Client: What surface of bacterial acylphosphatase does this antibody Fv cover?

The target sequence: MQHVHLLVKGRVQGVGFRFSAQQKAKEFNITGWVRNRNDGSVEIEAEGQDEDMTSFIEAIKQGPSPYAKITDVDIDEASTLEGYKAFDIK

The starting Fv: VH: QVQLQQSGPRLVRPSQTLSLTCAISGDSISTSSIYWSWIRQSPSRGLEWLGRTSYYYSWKNEYAVSVKSRITVNPDTSRNQFTLQLNSVTPEDTALYYCARGGDIDDPDNDFYWGQGTLVTVSS VL: QSALTQPASVSGSPGQSITISCTGTSSDVGGLVLGTWYQQHPDKAPKVLLYYVSRRPSGVSSRFSGSKSGNTASLTISGLQAEDQADYHCSSLDSNAHRVFGGGTKLTVL

Here is the predicted structure of the unmutated complex.
């Protein structure tokens, strides 16, 4: 069970990124949330099993929306679980 | 409630600049992650997205390829409005012009607000 | 030439279900993942019916539903009512993340 924080940079707002990330989270049984930041990046908090998290992170890096152009993904693992129950768009 | 009120001339001569204004009430033009767009509609082209302005730390503009050499969309924070300028118009620019406010396409309460529309005729 | 193709018109009788198609004509429209449907009554601005293929904004009747298969999105209107007589537009993004629209479909309720 992992808790990770992702900061996704590039052409990632205005491209349906949050809905596409939510669909991927549902597919891989990931809980957490996704939001747009004011600097144009997308921020994700994600919790899930190790194999599911690996699949989710790969899907995010590939661009869950075909309209996204990702330039960088900063990933930090947290030491504790928040206990998210769904994957929300903020 | 958010309302968009359009103003501007209905007749523009060929080669002149088409200028329209969209006044915003019930929201701020500086609200982050909001797209302030211009869209036009004609019998020959249907609905056509022209461009937008949005605020992400600074003002960012995007324009349709078909008009990007002629179009400017300007925010005006002091009057809480945004404008369309389309240079060097031809009769093919005759259309019903809309301004629109939308969040990102993936907002869960995707509230789109449209102005009332302005029919602009380009003719001598 | 539109990147999204819709039939020019469809018709149905009250109480029937009808389906309006929207097909991407190039790779530029990304398989219609972000398909949006608008309803437009005469002399009025378009109004969002569905976004992200099948999601309904608050206040839109469940009689409106959406789906996609391959490069075709579909709007289905069940239990047709006279008020449904309008123009229907599909929309998505192109490879520049710019909004593109289909040519529109005129629905006549007989």
């Amino acid at each position: 069970m992992q808790h990770v924080h992702l900061l996704v940079k590039g052409r990632v707002q205005g491209v349906g990124f949050r809905f596409s990330a939510q669909q991927k989270a549902k597919e891989f049984n990931i809980t957490g949330w996704v939001r747009n930041r004011n600097d144009g990046s997308v921020e994700i908090e994600a919790e899930g099993q190790d194999e599911d998290m690996t699949s989710f992170i790969e899907a995010i890096k590939q661009g869950p929306s075909p309209y996204a152009k990702i330039t960088d993904v900063d990933i930090d693992e947290a030491s504790t679980l928040e206990g998210y129950k769904a994957f929300d768009i903020k | 409630q958010v309302q968009l009120q359009q103003s501007g001339p209905r007749l523009v001569r060929p080669s002149q600049t088409l200028s329209l204004t969209c006044a915003i009430s019930g929201d701020s033009i500086s609200t982050s992650s909001i797209y302030w767009s211009w869209i036009r509609q004609s019998p020959s082209r249907g609905l056509e997205w022209l461009g937008r302005t949005s605020y992400y730390y600074s003002w960012k503009n995007e324009y349709a390829v078909s008009v990007k050499s002629r179009i400017t969309v300007n925010p005006d924070t002091s009057r809480n409005q945004f404008t369309l300028q389309l240079n060097s118009v031809t009769p093919e620019d005759t259309a019903l012009y809309y301004c629109a406010r939308g969040g990102d396409i993936d907002d869960p309460d995707n509230d789109f607000y449209w102005g009332q529309g302005t029919l602009v005729t380009v003719s001598s | 030439q539109s990147a999204l193709t819709q039939p020019a018109s469809v018709s149905g009788s009250p109480g029937q279900s009808i389906t309006i198609s929207c097909t991407g004509t190039s790779s530029d429209v990304g398989g219609l993942v972000l398909g949006t449907w608008y309803q437009q009554h005469p002399d009025k601005a378009p109004k969002v019916l569905l976004y992200y293929v099948s999601r309904r904004p608050s206040g839109v009747s469940s009689r409106f539903s959406g789906s996609k298969s391959g490069n075709t999105a579909s709007l289905t209107i069940s239990g047709l009512q006279a008020e449904d007589q309008a123009d229907y537009h599909c929309s998505s993004l192109d490879s520049n993340a710019h909004r593109v629209f289909g040519g529109g479909t005129k629905l006549t309720v007989l």

Consultant: It covers a glycine-rich loop, the start of the adjoining helix, and neighbouring loops and strands. All structures and binding verdicts here come from computation, not experiment. Binder residues carry H: or L: for the heavy or light chain, each numbered sequentially; target residues have no prefix.

Client: What does H:p.Ser32Gly/H:p.Asp107Ile do to the starting design?

Consultant: It is predicted to impair binding. H:Asp107 trades its salt bridge with Arg18 for isoleucine packing against Ile89, while H:32 still only grazes Asn38. H:Asp106 and L:Tyr51 also lose contact with Phe19. The new hydrophobic contact probably cannot repay those losses.

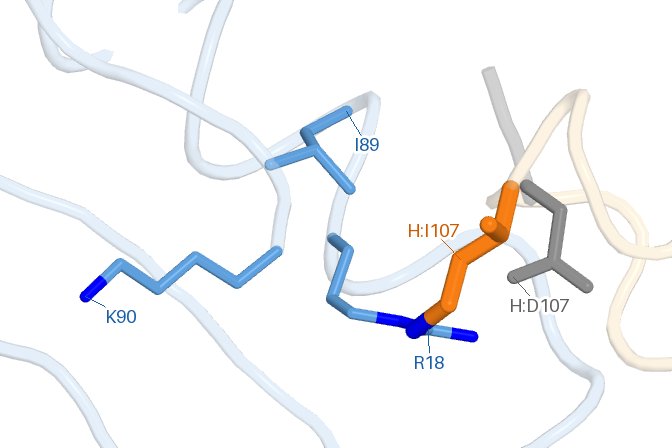
H:p.Asp107Ile near Arg18, Ile89 and Lys90, with the old side chain gray, the new orange and target residues blue. These views use one predicted model apiece and draw its polar contacts as dashes; only those that persist from model to model count as bonds in the text.

Client: And H:p.Ser33Asn/H:p.Tyr57Ser/H:p.Ile105Pro?

Consultant: Predicted affinity is about unchanged, so the start remains the working design. H:Ser57 hydrogen-bonds to the Asn38 backbone and H:Pro105 rests against Gly14, both replacing glancing contacts. Losing backbone bonds to Gly14 and Phe19, plus the H:Asp107 salt bridge, may cancel these gains.

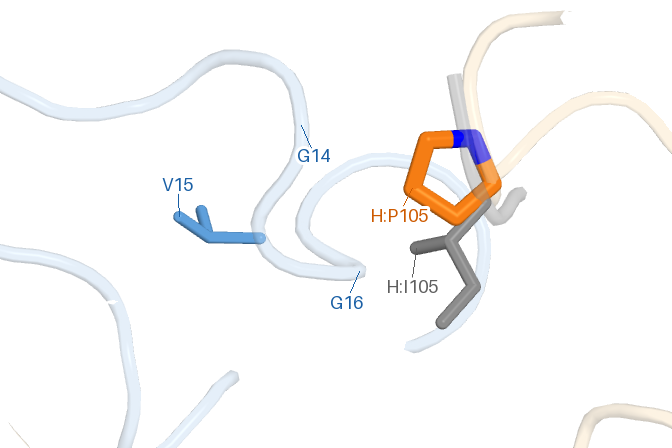
H:p.Ile105Pro beside Gly14, Val15 and Gly16.

Client: How about H:p.Ser54Val/H:p.Tyr57Ser/L:p.Val33Ile?

Consultant: This is predicted to improve binding and becomes the working design. L:Ile33, one carbon larger than valine, reaches Tyr67 as well as Pro66. H:Val54 has no stable contact and H:Ser57 only faint ones, but H:Ser32 now meets Asn38, and H:Ser33 and H:Tyr35 hydrogen-bond to Gln13. No single substitution can be credited.

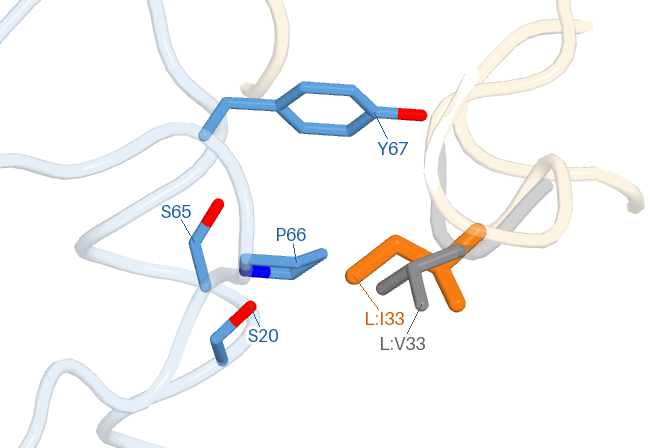
L:p.Val33Ile beside Ser20, Ser65, Pro66 and Tyr67.

Client: What follows from L:p.Ile33Leu/L:p.Tyr51Val?

Consultant: Predicted affinity falls. Leucine merely skims Pro66 and Tyr67, where isoleucine fitted closely, so side-chain shape may matter. Phe19 also loses its light contact with L:51 and its packing with L:Arg55.

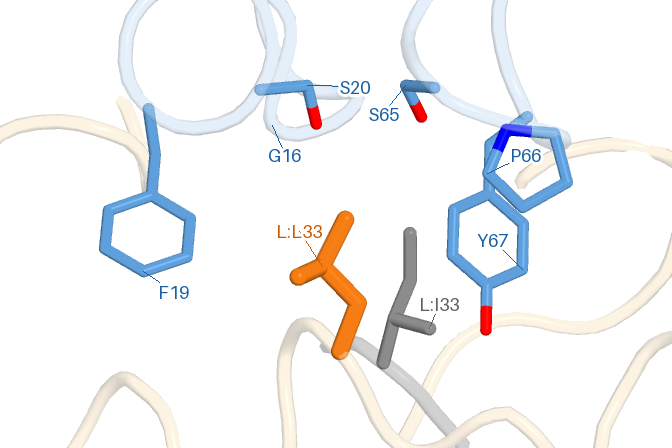
L:p.Ile33Leu near Ser20, Ser65, Pro66 and Tyr67.

Client: What about H:p.Ser33Asn/H:p.Ile105Pro on the working design?

Consultant: Predicted affinity rises sharply, and both are carried forward. H:Asn33 keeps serine's hydrogen bond to Gln13, while proline moves the packing at H:105 from Val15 to Gly14. L:Tyr52 gains packing and a backbone hydrogen bond at Gly16, although H:Asp106 loses its Arg18 salt bridge. Proline may steady its loop. The pair made little difference with H:p.Tyr57Ser alone, suggesting that the benefit depends on H:Val54, L:Ile33 or both.

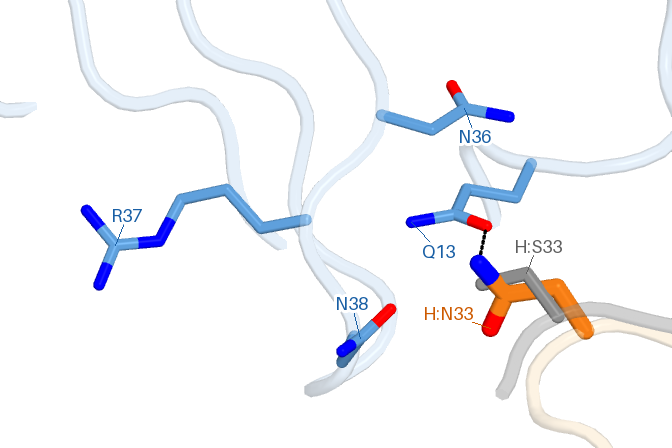
H:p.Ser33Asn near Gln13, Asn36, Arg37 and Asn38.

Client: How does H:p.Tyr35Asp/H:p.Asp106Leu fare?

Consultant: It is predicted to be severely damaging. The pose shifts, and H:35 exchanges its Gln13 and Gly14 contacts for a salt bridge to Arg11. H:106 loses its hydrogen bonds to the backbone of Phe17, Arg18 and Phe19. Exposed amides at a helix's start suit a carboxylate, and leucine's side chain cannot accept their bonds, which probably contributes.

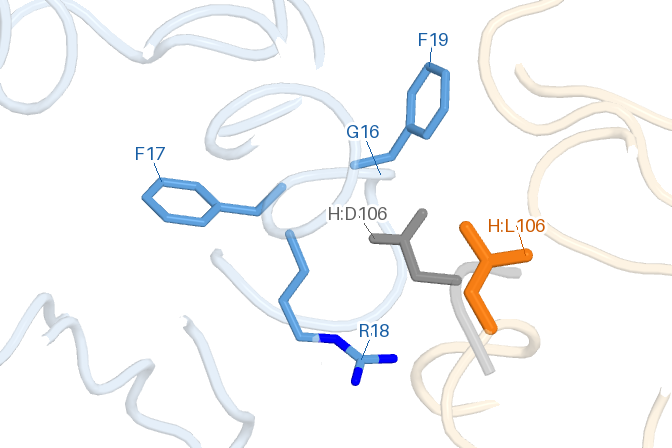
H:p.Asp106Leu beside Gly16, Phe17, Arg18 and Phe19.

Client: And H:p.Asp111Thr/L:p.Gly30Lys?

Consultant: Predicted affinity falls steeply. Lysine leans on Pro66, which glycine hardly reached, but L:Val29 loses its backbone bond to Tyr67 and L:Tyr52 leaves Gly16. Neither residue at H:111 contacts the target consistently.

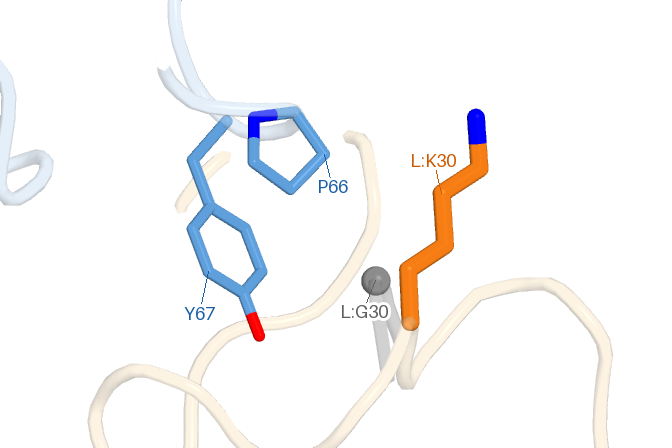
L:p.Gly30Lys beside Pro66 and Tyr67.

Client: What if the pair is H:p.Ser32Thr/L:p.Gly30Lys?

Consultant: That is predicted to impair binding greatly. Threonine meets Asn38 as serine did. L:Lys30 adds Pro66 packing and a backbone bond to Tyr67, yet L:Tyr52 again loses Gly16, perhaps the more valuable contact.

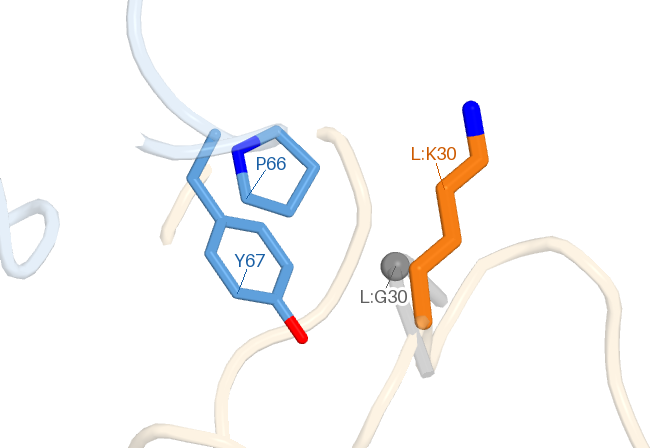
L:p.Gly30Lys with target residues Pro66 and Tyr67.

Client: And L:p.Gly30Lys/L:p.Arg99Trp?

Consultant: A large fall in affinity is predicted. Lysine now lies against Pro66 and Tyr67, and L:99 has no lasting target contact before or after. In the other chain, H:Asp104 loses its hydrogen bonds to Gly14 and Asn36, suggesting an indirect disturbance.

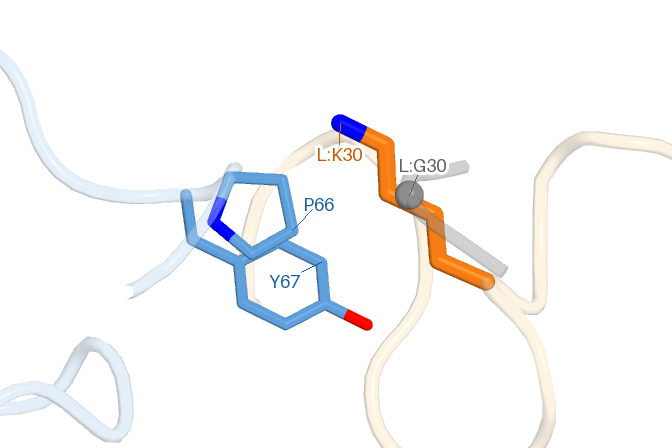
Pro66 and Tyr67 alongside L:p.Gly30Lys.

Client: What does H:p.Ser32Thr/H:p.Gly102Ile/L:p.Gly30Lys give?

Consultant: This design is predicted to be damaging. H:Thr32 adds a hydrogen bond to Asn38, and L:Lys30 engages Pro66 and Tyr67, but L:Val29 loses Tyr67 and H:Ser57 loses Asp39. The fall is smaller than without H:Ile102, which makes no stable target contact to explain the difference.

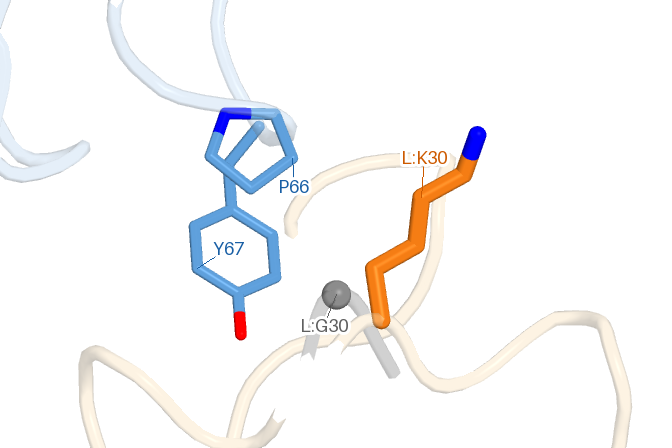
L:p.Gly30Lys near Pro66 and Tyr67.

Client: How about H:p.Asp111Thr/L:p.Arg99Trp?

Consultant: Predicted affinity falls a long way. Neither position holds the target directly, yet bonds vanish from H:Ser57 to Asn38, H:Asp104 to Gly14 and H:Asp107 to Arg18. The original charged residues may support the binding loops. Lysine therefore cannot safely take all the blame in its earlier pairings with these substitutions.

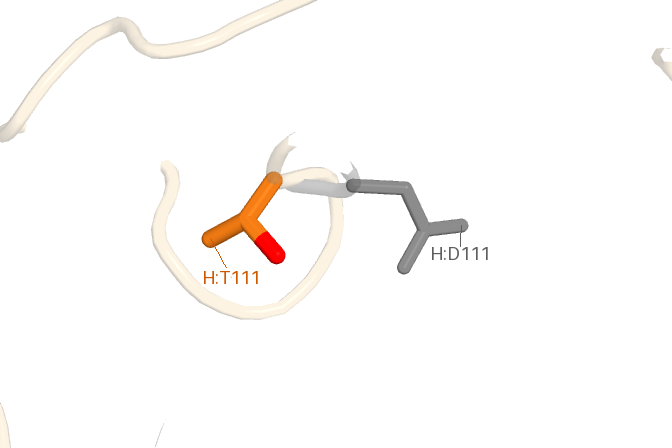
H:p.Asp111Thr, with no target residue close enough to draw.

Client: And H:p.Ser32Thr/H:p.Ser58Thr?

Consultant: The pair is predicted to be tolerated, without clear gain, so the working design stands. H:Thr32 preserves the Asn38 packing, H:58 remains without a steady partner, and H:Ser57 adds a bond to the Asn38 backbone. This tolerance points toward lysine as the problem in H:p.Ser32Thr/L:p.Gly30Lys.

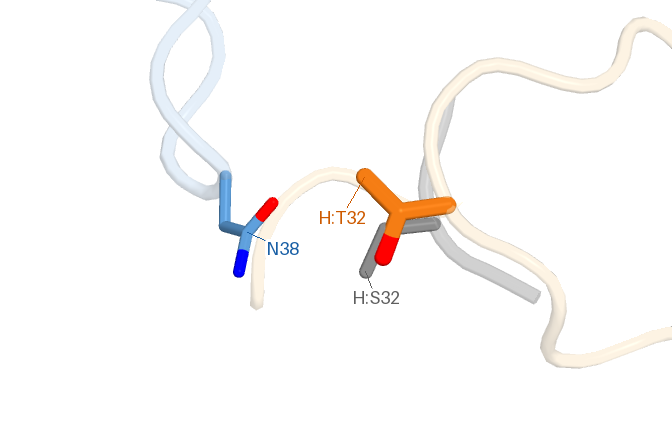
H:p.Ser32Thr beside Asn38.

Client: What happens with H:p.Tyr56Lys/L:p.Gly30Arg?

Consultant: It is predicted to impair binding severely. H:Tyr56 spans Gln13, Asp39 and Gly40; lysine keeps only Gln13, albeit with a hydrogen bond. L:Arg30 bonds to Tyr67 through its backbone, while H:Tyr35 loses Gln13 and Gly14. Losing either the broad ring or glycine's backbone freedom could be responsible.

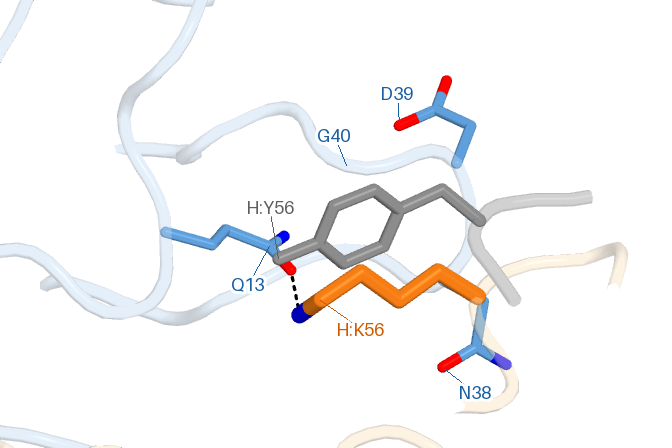
H:p.Tyr56Lys near Gln13, Asn38, Asp39 and Gly40.

Client: And H:p.Asp107Glu/L:p.Leu34Arg/L:p.Tyr52Trp?

Consultant: Predicted affinity falls drastically, and the pose is too uncertain to describe new contacts. In the working design, H:Asp107 pairs with Arg18, L:Leu34 nestles against Val15, Gly16 and Tyr67, and L:Tyr52 bonds to the Gly16 backbone. Putting a charge in that nonpolar patch, removing the tyrosine hydroxyl or lengthening the acid could each cost something.

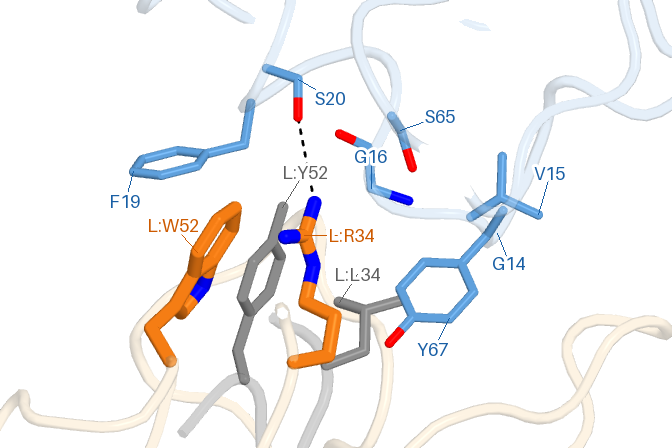
L:p.Leu34Arg/L:p.Tyr52Trp near Val15, Gly16, Phe19 and Tyr67.

Client: What about L:p.Ile33Val/L:p.Arg55Lys?

Consultant: Together they are predicted to be highly damaging. Valine keeps Pro66 but gives up Tyr67. L:Lys55 sits more firmly against Phe19 than arginine did, yet H:Asp106 loses its packing there and H:Asp104 its Gly14 bond. This fits a preference for L:Ile33 without isolating it.

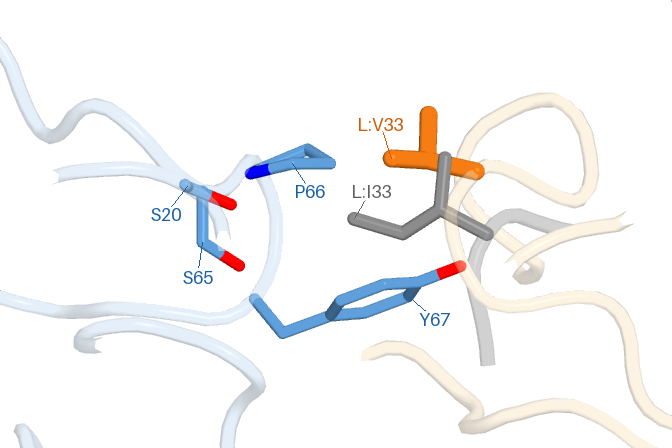
L:p.Ile33Val beside Ser20, Ser65, Pro66 and Tyr67.

Client: How does H:p.Ser57Lys/H:p.Asp104Leu do?

Consultant: Predicted affinity falls heavily, with no reliable pose to inspect. H:Asp104 had linked Gly14, Arg18 and Asn36 through hydrogen bonds and a salt bridge, which a leucine side chain cannot supply. Lysine might also fit poorly where the small H:Ser57 met Asn38 and Asp39.

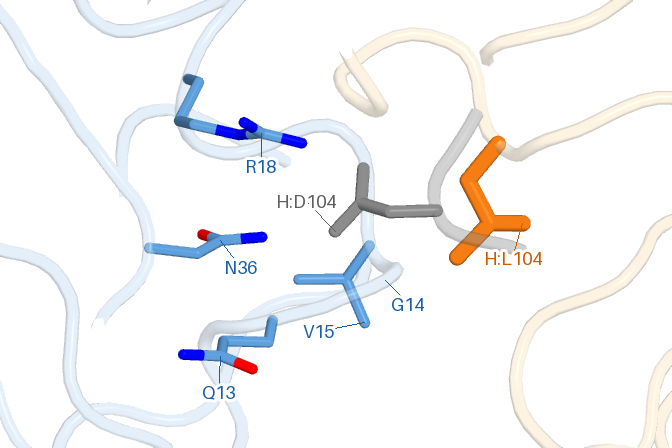
H:p.Asp104Leu near Gly14, Arg18 and Asn36.

Client: Which design comes out best overall?

Consultant: The one carrying H:p.Ser33Asn/H:p.Ser54Val/H:p.Tyr57Ser/H:p.Ile105Pro/L:p.Val33Ile. Its predicted binding is far better than the start's, and its interface is confidently modelled.

Its sequence: VH: QVQLQQSGPRLVRPSQTLSLTCAISGDSISTSNIYWSWIRQSPSRGLEWLGRTVYYSSWKNEYAVSVKSRITVNPDTSRNQFTLQLNSVTPEDTALYYCARGGDPDDPDNDFYWGQGTLVTVSS VL: QSALTQPASVSGSPGQSITISCTGTSSDVGGLILGTWYQQHPDKAPKVLLYYVSRRPSGVSSRFSGSKSGNTASLTISGLQAEDQADYHCSSLDSNAHRVFGGGTKLTVL

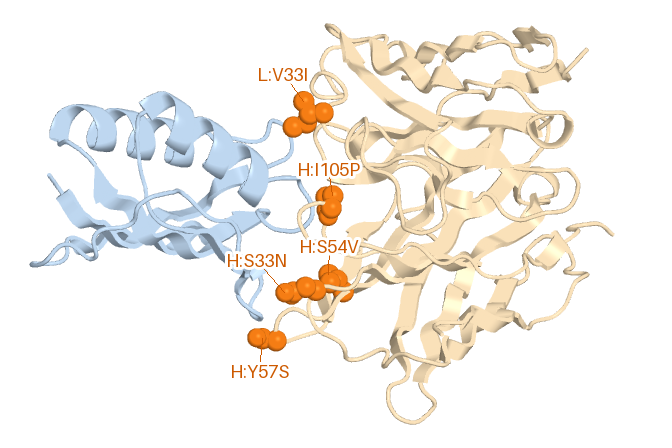
The whole final complex, with the target pale blue, the binder pale orange and side chains that differ from the start as orange spheres.

Client: So what does this target want from a binder?

Consultant: The predictions favor an acidic heavy-chain loop: H:Asp104 for Gly14, Arg18 and Asn36, H:Asp106 for the helix's backbone amides, and H:Asp107 for Arg18. Around Gln13 and Gly14 they favor aromatic H:Tyr35 and H:Tyr56, plus H:Asn33 with H:Pro105 in this background. Small polar residues at H:32 and H:57 suit Asn38.

In the light chain, they favor hydrophobic L:Ile33 and L:Leu34 over Val15, Pro66 and Tyr67, with L:Tyr52 reaching Gly16 and Phe19. They argue against hydrophobic replacements for the aspartates, long basic residues at L:Gly30, and changing H:Asp111 and L:Arg99 just because they lack target contacts. Since the substitutions come in groups, each single-position preference remains an inference.